One aspartate on a strand of the target, a putative exported protein from Enterobacteriaceae, is held by two neighbouring residues of the binder, a nanobody. One offers its backbone; the other offers both backbone and side chain. Around that polar anchor lie greasy and aromatic residues, with lysines and a second aspartate close by.

Target sequence: MLNVQINSYDAKGNLVDALLLSSFFGYEDIVRFSDFVIQPDYTINIDNYVIYRYEEGEYGIPDKLIKNSIPQVYLKEKYQIENGRFKLMFRSEISRGEMSQGKSKIKN

Starting nanobody: QVQLQESGGGLVQAGGSLRLSCAVSGITVSNYPMYWYRQAPGKQRELVAIIFRSGITFYADSAKGRFTISRDNTKNTVYLQMDNLKPEDTAVYYCNANPGFTDYWGQGTQVTVSS

Folding the sequences together gives this model.
Amino acid sequence: MLNVQINSYDAKGNLVDALLLSSFFGYEDIVRFSDFVIQPDYTINIDNYVIYRYEEGEYGIPDKLIKNSIPQVYLKEKYQIENGRFKLMFRSEISRGEMSQGKSKIKN
Amino acid sequence: QVQLQESGGGLVQAGGSLRLSCAVSGITVSNYPMYWYRQAPGKQRELVAIIFRSGITFYADSAKGRFTISRDNTKNTVYLQMDNLKPEDTAVYYCNANPGFTDYWGQGTQVTVSS
Repeated sequence: MLNVQINSYDAKGNLVDALLLSSFFGYEDIVRFSDFVIQPDYTINIDNYVIYRYEEGEYGIPDKLIKNSIPQVYLKEKYQIENGRFKLMFRSEISRGEMSQGKSKIKN
Repeated sequence: QVQLQESGGGLVQAGGSLRLSCAVSGITVSNYPMYWYRQAPGKQRELVAIIFRSGITFYADSAKGRFTISRDNTKNTVYLQMDNLKPEDTAVYYCNANPGFTDYWGQGTQVTVSS
């Protein structure tokens, strides 16, 4: 599985900090992956996506297969480099239930 | 403020092609994932295509092999090239962005495919 990480080193070459920019995880019932950008001012934006393969049944047990399942963003993060460290500036996350309720709707 | 405006829809015969455009202001298209959705009369809105920040794309099964999402960062514009159109592609097509989990939609552009 391919992961992308960025490292920060001091002038002597010692590792100061690290940030995981992208990961991919695939299971029978769920796929997760990340999309990121490093801006010219070194702010780092990371969006994390999930693909649910099955509808949620009782107690989180998978129900029936979702036809034409699509990637849905569930976590957005923004980092800035400060003193060689990756400082979290913004994080917003939504649950699976919020994704269903918050589906964008075209007003009739 | 984020604003999206679609254009390029129209009437086309089956097998034909159209290119939809989405002019974007208020955000830079390369910094956000950009989406095309469509809604046919009496149906729920459905995803058509995504272009991620990286430039990697995703297509719904109905669009694979026939539609291509792209962007032009100098014009801050997203495109949907639609080839080999079928009557079932008839819908209003919308572009969408979701910065900060707030959805912004255009007004839509009608695509009508005649047999």

Nobody made or tested any of these nanobodies: the structures and the binding effects alike are computer predictions. Numbering runs sequentially along each chain, so it won't match standard antibody schemes.

The aspartate is the target's D35, modelled with hydrogen bonds from binder residues R53 and S54 in CDR2. R53 also formed a salt bridge with the target's D47. Next to them, binder F52 lay against F33, D35, Y49 and P71 of the target, while I50 and F58 covered its loop at I70 and P71. From CDR3, binder F101 reached across V73, Y74, L75, K76, S92 and I94. Each variant below changed the running best, which at first was this starting design.

### Variant 1: F58I

This swap sat in CDR2 of the binder. It was expected to hurt binding badly, so the running best stayed as it was. F58 had packed on the target's I70 and P71; with I58, the model found no placement it could trust. Isoleucine is greasy too, so the loss of the flat aromatic ring may have mattered, though without a reliable pose that is only an inference.

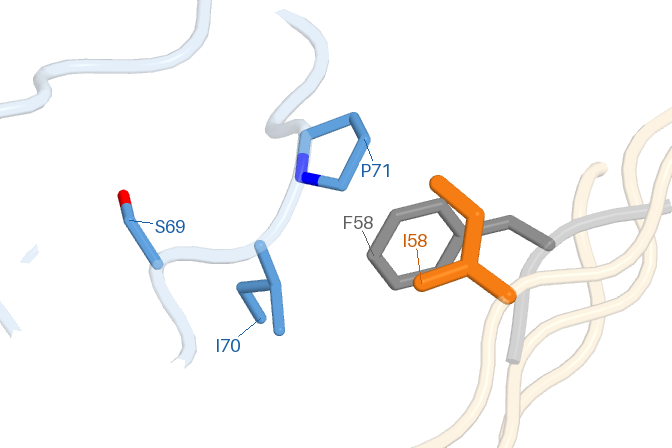
F58I beside the target's S69, I70 and P71, with the old side chain in gray, the new one in orange and the target in blue. These views use one predicted model apiece and draw its polar contacts as dashes; the text counts only contacts that most of the models share.

### Variant 2: F52I

This swap was also in CDR2. Predicted affinity was about level with the running best, which was kept. I52 still packed on the target's F33 and Y49 but gave up D35 and P71. Nearby, binder I50 now reached I70, and Y59 gained a backbone hydrogen bond to N68. R53 exchanged its backbone hydrogen bond to D35 for a salt bridge with the same residue, and lost its packing on D47. A greasy side chain of fair size probably preserved enough of the contact, with gains and losses roughly cancelling.

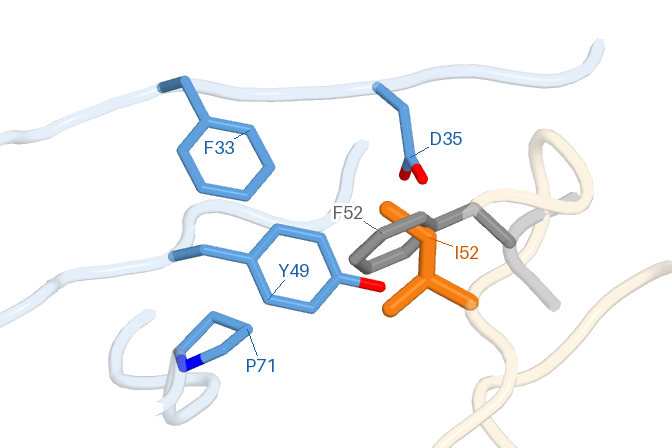
F52I beside the target's F33, D35, Y49 and P71.

### Variant 3: F101I

Here the swap was in CDR3. The variant was predicted to bind worse, and the running best was unchanged. F101 had spread over six target residues, from V73 to K76 plus S92 and I94, whereas I101 came with no dependable pose. Isoleucine keeps the greasiness but not the broad ring, which may be what this wide patch calls for.

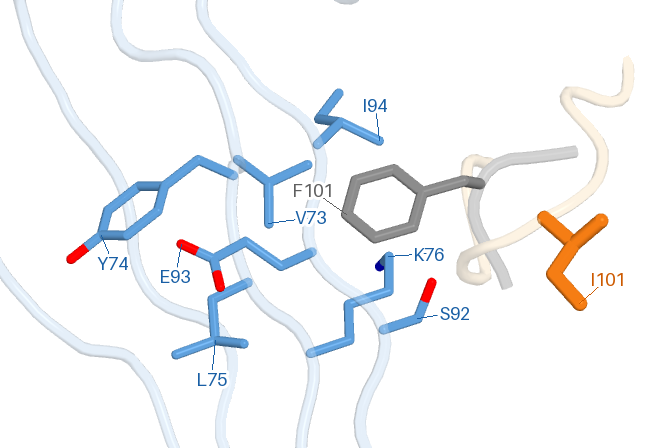
F101I, laid onto the earlier design's pose, near the target's V73, Y74, L75, K76, S92, E93 and I94.

### Variant 4: F52K + S54N + N98E + D103H

Two of these swaps were in CDR2 and two in CDR3. Together their predicted effect was strongly negative, and the running best carried on. F52 had packed among F33, D35, Y49 and P71, S54 had bonded to D35, and N98 had made a backbone hydrogen bond to K76; D103 had no steady contact with the target. None of the new side chains was placed reliably. Putting a charged lysine where an aromatic ring had met greasy residues is a plausible problem, but the four effects can't be separated.

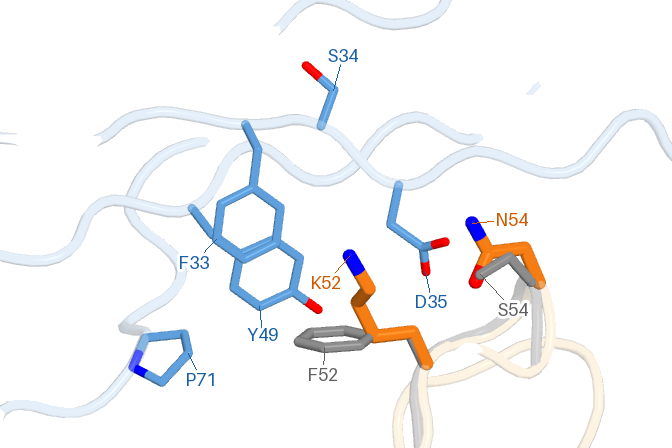
F52K and S54N, laid onto the earlier design's pose, near the target's F33, S34, D35, Y49 and P71.

### Variant 5: P33R + Y35M + I50D + F101L

These swaps spanned all three CDRs. Predicted affinity fell sharply, leaving the running best in place. P33 and Y35 had made only light contact with the target, around D47 and Y49. I50 had packed on P71, and F101 on the broad patch from V73 to I94. No trustworthy pose emerged for the variant. A charged aspartate facing a proline looks unfavourable, yet nothing here singles it out from the other three swaps.

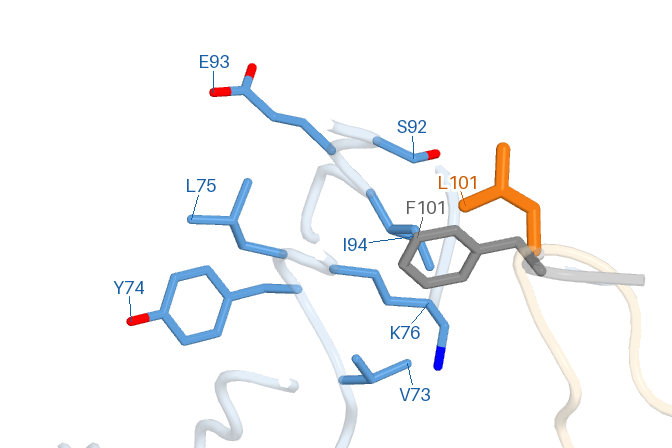
F101L near the target's V73, Y74, L75, K76, S92, E93 and I94.

### Variant 6: I50W

This was a single swap in CDR2. It was expected to hurt a great deal, and the running best held. I50 had packed on the target's P71, but W50 had no pose the model was sure of. Tryptophan is greasy but much larger, so there may simply have been too little room for it.

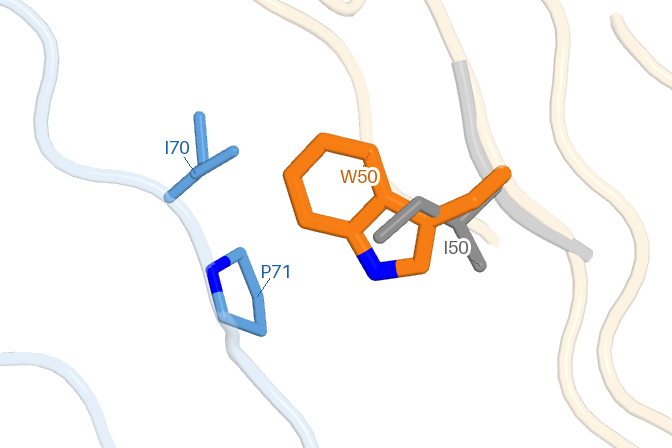
I50W, laid onto the earlier design's pose, near the target's I70 and P71.

### Variant 7: Y32N

This swap lay in CDR1. It was predicted to bind far better, and N32 was carried forward in a new running best. Neither Y32 nor N32 made a steady contact with the target, so the side chain itself doesn't explain the gain. The changes showed up elsewhere: binder D103 formed a salt bridge with the target's K103, and W105 packed on I106. Against that, F52 lost P71, and R53 lost its packing on D35. The new charge pairing may have contributed, but how the swap led to it is unclear.

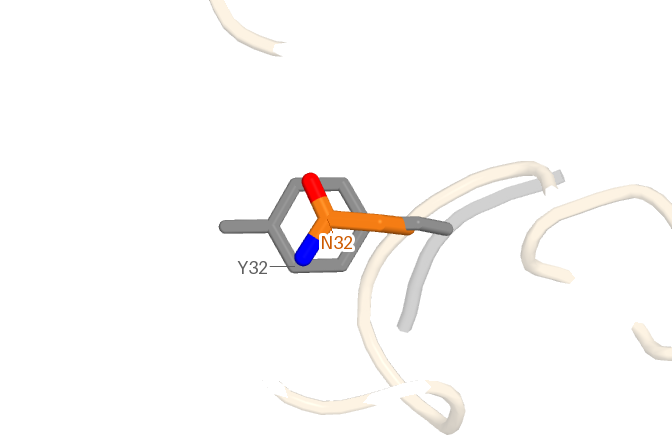
Y32N, with no target residue close enough to be drawn.

### Variant 8: N31D

The neighbouring CDR1 position was changed next. The predicted effect was close to nil, and the running best stayed put. D31 kept the hydrogen bond that N31 had made to the target's Q39. Binder N98 gained a hydrogen bond to K76, while R53 lost its packing on D47 and W105 its packing on I106. Asparagine and aspartate are similar in size and both polar, which fits the retained bond and the flat result.

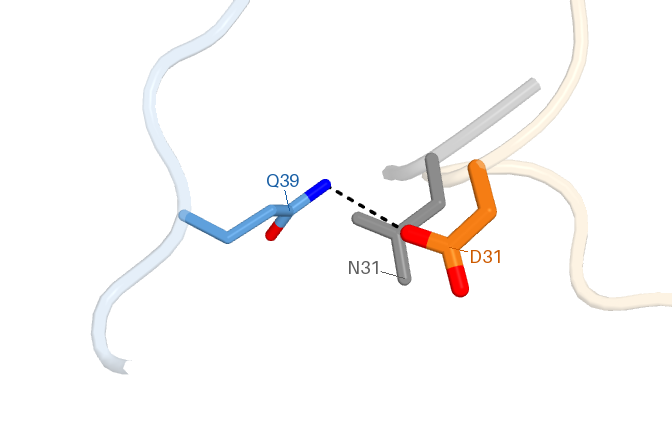
N31D beside the target's Q39.

### Variant 9: N31D + P33E + I56R + F58L

Two of these swaps were in CDR1 and two in CDR2. As a set they were expected to help, and all four joined N32 in the new running best. The most visible change was at position 33. P33 had only grazed D47 and Y49, but E33 formed a salt bridge with the target's K76, a hydrogen bond to Y49 and packing on V73, despite sitting near the like-charged D47. Elsewhere contacts thinned: D31 no longer held Q39, L58 only brushed P71, and R56 lay lightly against D35. F101 also let go of L75 and K76. The opposite charges of E33 and K76 offer a likely reason for the gain, though the set can't prove it.

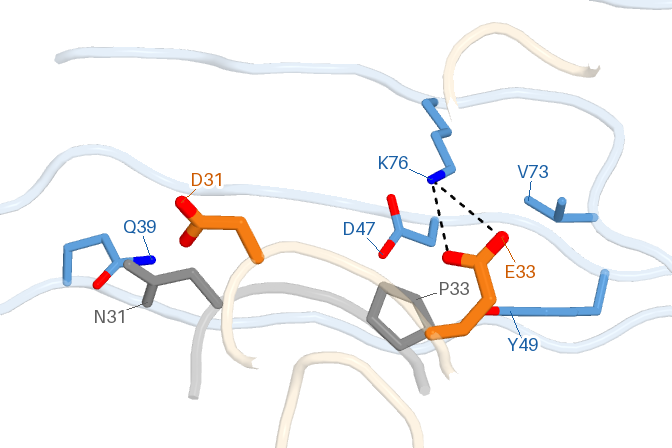
P33E and N31D near the target's Q39, D47, Y49, V73 and K76.

### Variant 10: I50S

This swap returned to position 50 in CDR2. Predicted affinity dropped steeply, and the running best remained. S50 lost the packing that I50 had made on P71, and the whole binder shifted. F52 moved off F33 and D35 onto V73, and R53 lost V37. R45 did gain a hydrogen bond to the backbone of the target's K105. Serine is small and polar, so it probably couldn't replace isoleucine's greasy contact.

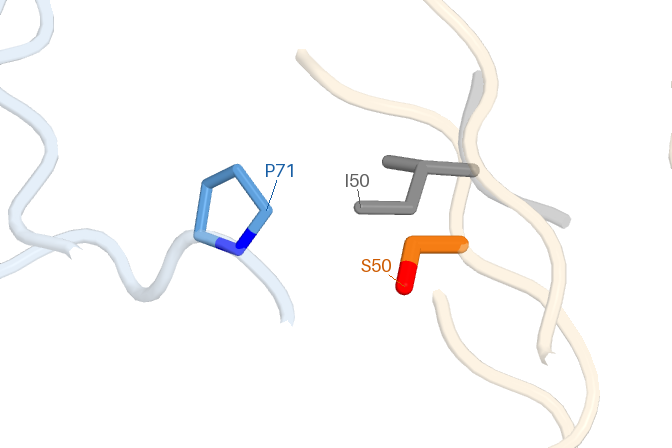
I50S beside the target's P71.

### Variant 11: F52L + S54D + R56Y + F101N

Three swaps in CDR2 were joined by one in CDR3. The variant was predicted to bind far worse, so nothing was carried forward. In the running best, F52 packed on F33, D35 and Y49, S54 bonded to D35, and F101 covered V73, Y74, S92, E93 and I94; R56 made only light contact. The model could not settle on a pose for the new set. One possible cause is S54D, which would bring a negative charge to the negatively charged D35, but the swaps weren't tested apart.

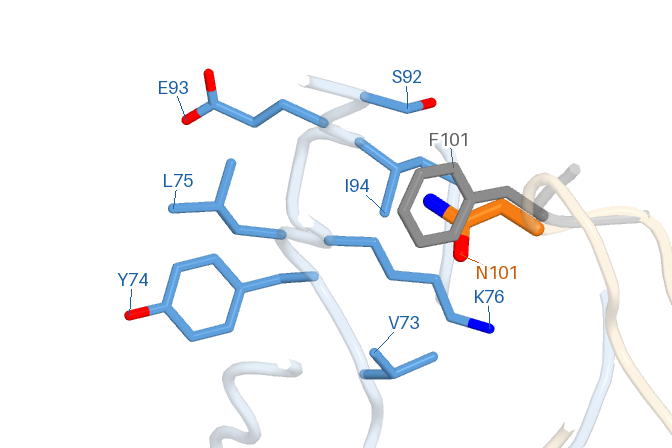
F101N, laid onto the earlier design's pose, near the target's V73, Y74, L75, K76, S92, E93 and I94.

### Variant 12: E33D + Y35F + I50V + N98D

These four swaps again touched every CDR. The predicted effect was strongly negative, and the running best was retained. It wasn't for want of charge pairs: D33 kept the salt bridge with K76, D98 formed new ones with K76 and K103, and D31 paired with K78. But D33 lost Y49 and V73, V50 lost P71, and L47 lost I70. F35 still only grazed K103. The binder shifted, taking F52 off F33 and D35. The added charge pairs apparently didn't make up for the lost packing, whichever swap was responsible.

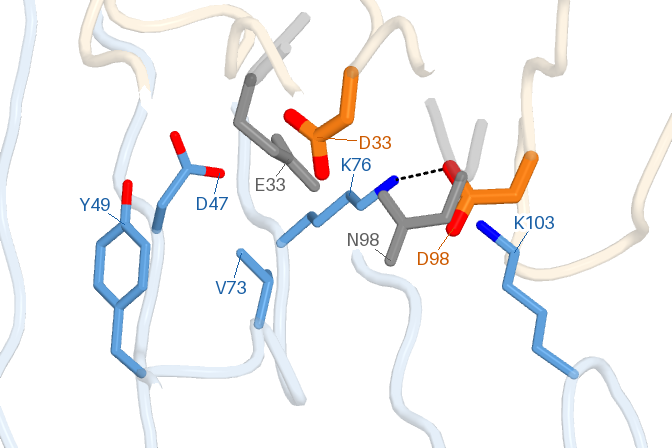
E33D and N98D near the target's D47, Y49, V73, K76 and K103.

### Variant 13: Y35E

This was a lone swap in CDR1. Predicted affinity barely moved, and the running best was kept. Y35 had lightly touched Y49 and K103, whereas E35 made a salt bridge with the target's K103. Meanwhile E33 lost its salt bridge with K76, though it gained packing on Y49, and F101 regained K76. One charge pair was gained and another lost, which may be why the result came out even.

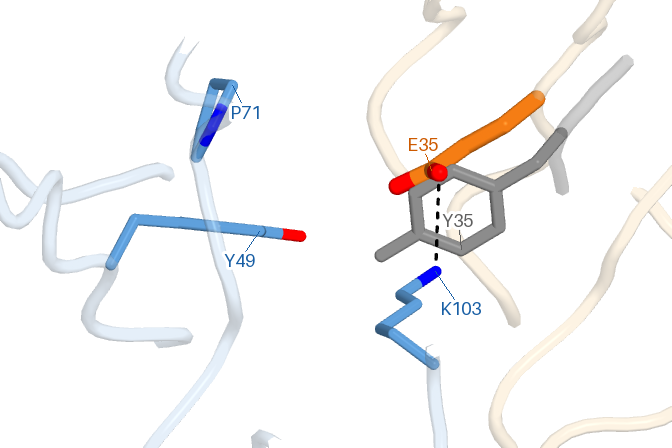
Y35E near the target's Y49, P71 and K103.

### Variant 14: I50M + R53H + S54Y + F101Y

Three CDR2 swaps came with one in CDR3. Together they were expected to hurt severely, and the running best went on unchanged. Every one of these positions had been in use: I50 on P71, R53 in its salt bridge with D47, S54 bonded to D35, and F101 on its broad patch. No pose for the variant could be relied on. Replacing small S54 with bulky tyrosine may have crowded the D35 contact, but that is one candidate among four.

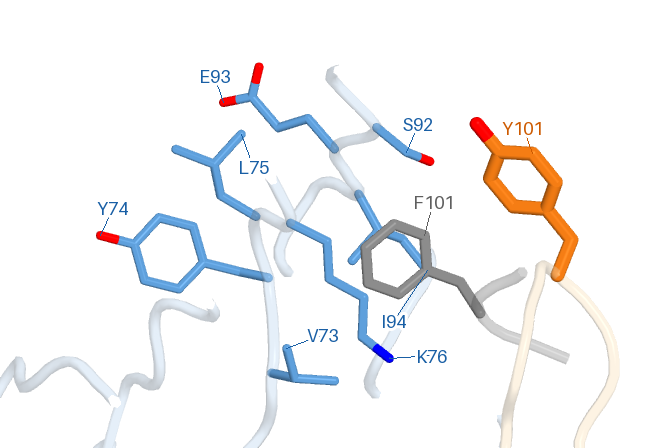
F101Y, laid onto the earlier design's pose, near the target's V73, Y74, L75, K76, S92, E93 and I94.

### Variant 15: F52V

Position 52 was changed here on its own. The variant was predicted to bind far worse, and the running best stood. F52 had packed on F33, D35 and Y49, but V52 was given no convincing placement. Valine is greasy but smaller than both phenylalanine and the isoleucine tried earlier, so it may have been too small to fill the space.

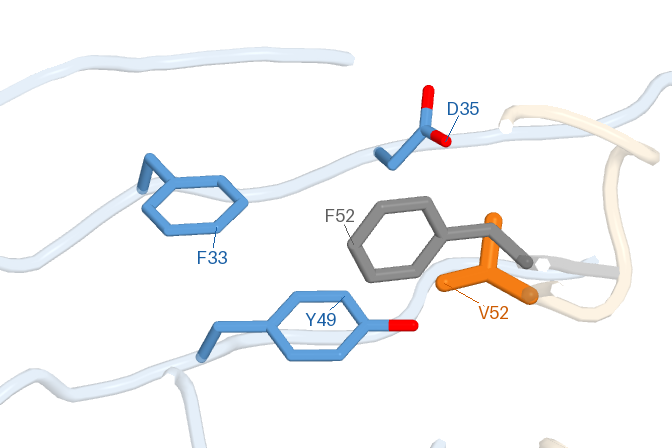
F52V beside the target's F33, D35 and Y49.

### Variant 16: N32H + F52Y + R53K + F101S

One swap fell in CDR1, two in CDR2 and one in CDR3. Predicted affinity fell heavily, and the running best was left alone. N32 had only skimmed K76, but F52, R53 and F101 all had substantial contacts. The modelled pose was again too uncertain to read. Small, polar serine could hardly cover F101's broad patch, a likely contributor, though the swaps can't be told apart.

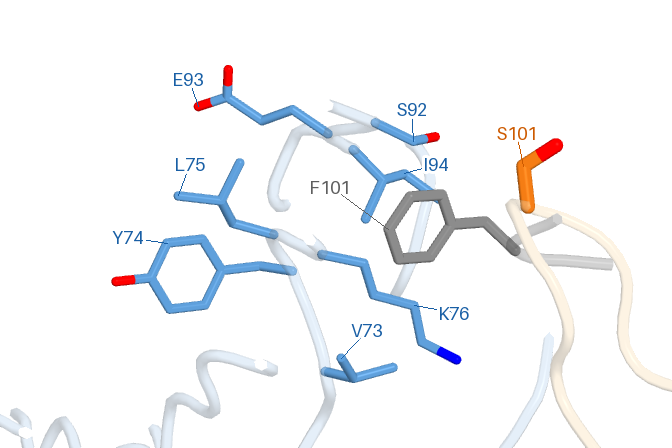
F101S, laid onto the earlier design's pose, near the target's V73, Y74, L75, K76, S92, E93 and I94.

### Variant 17: F101I

The swap first seen in variant 3 was made again, now on the improved background. It was expected to hurt badly, and the running best did not change. This time I101 was placed, and it packed on I94 alone, where F101 had also covered V73, Y74, S92 and E93. The smaller, ringless side chain probably reached too little of the patch.

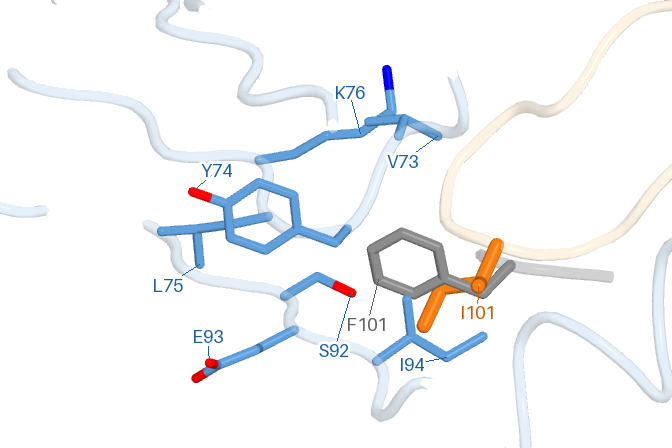
F101I near the target's V73, Y74, L75, K76, S92, E93 and I94.

### The best design and what the target wants

The overall best was the design from variant 9, carrying N31D + Y32N + P33E + I56R + F58L. It was predicted to bind far better than the start.

Best design: QVQLQESGGGLVQAGGSLRLSCAVSGITVSDNEMYWYRQAPGKQRELVAIIFRSGRTLYADSAKGRFTISRDNTKNTVYLQMDNLKPEDTAVYYCNANPGFTDYWGQGTQVTVSS

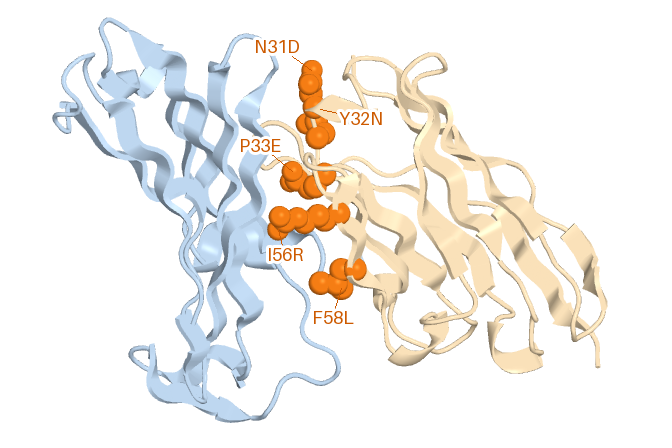
The whole final complex, with the target in pale blue, the binder in pale orange and the side chains that differ from the start as orange spheres.

The predictions favor a large aromatic side chain at binder position 101, over the target's V73, Y74, S92, E93 and I94. Isoleucine failed there twice on its own, and leucine, asparagine, tyrosine and serine all appeared in losing sets. Position 52 wants greasy bulk against F33 and Y49: phenylalanine served throughout, isoleucine matched it in the starting design, and valine fell far short in the improved one. Position 50 wants isoleucine against P71, since tryptophan and serine each did great harm alone.

Keeping S54 on D35 and R53 near D47 looks prudent, but their replacements were only tried in groups, so the evidence is indirect. The same caution applies to E33: its contacts with K76, Y49 and V73 make a negative charge there attractive, yet it arrived with three other swaps. At position 58, isoleucine hurt the starting design, while leucine was accepted as part of a winning set.

The target's K103 also seems to welcome negative charge, as from binder D103, but adding more brought no clear gain. N32 is favored on its own evidence, even though its contacts don't say why. Above all, the predictions advise against trading the greasy contacts at 50, 52 and 101 for small or polar side chains, and against counting on new salt bridges to repay the loss.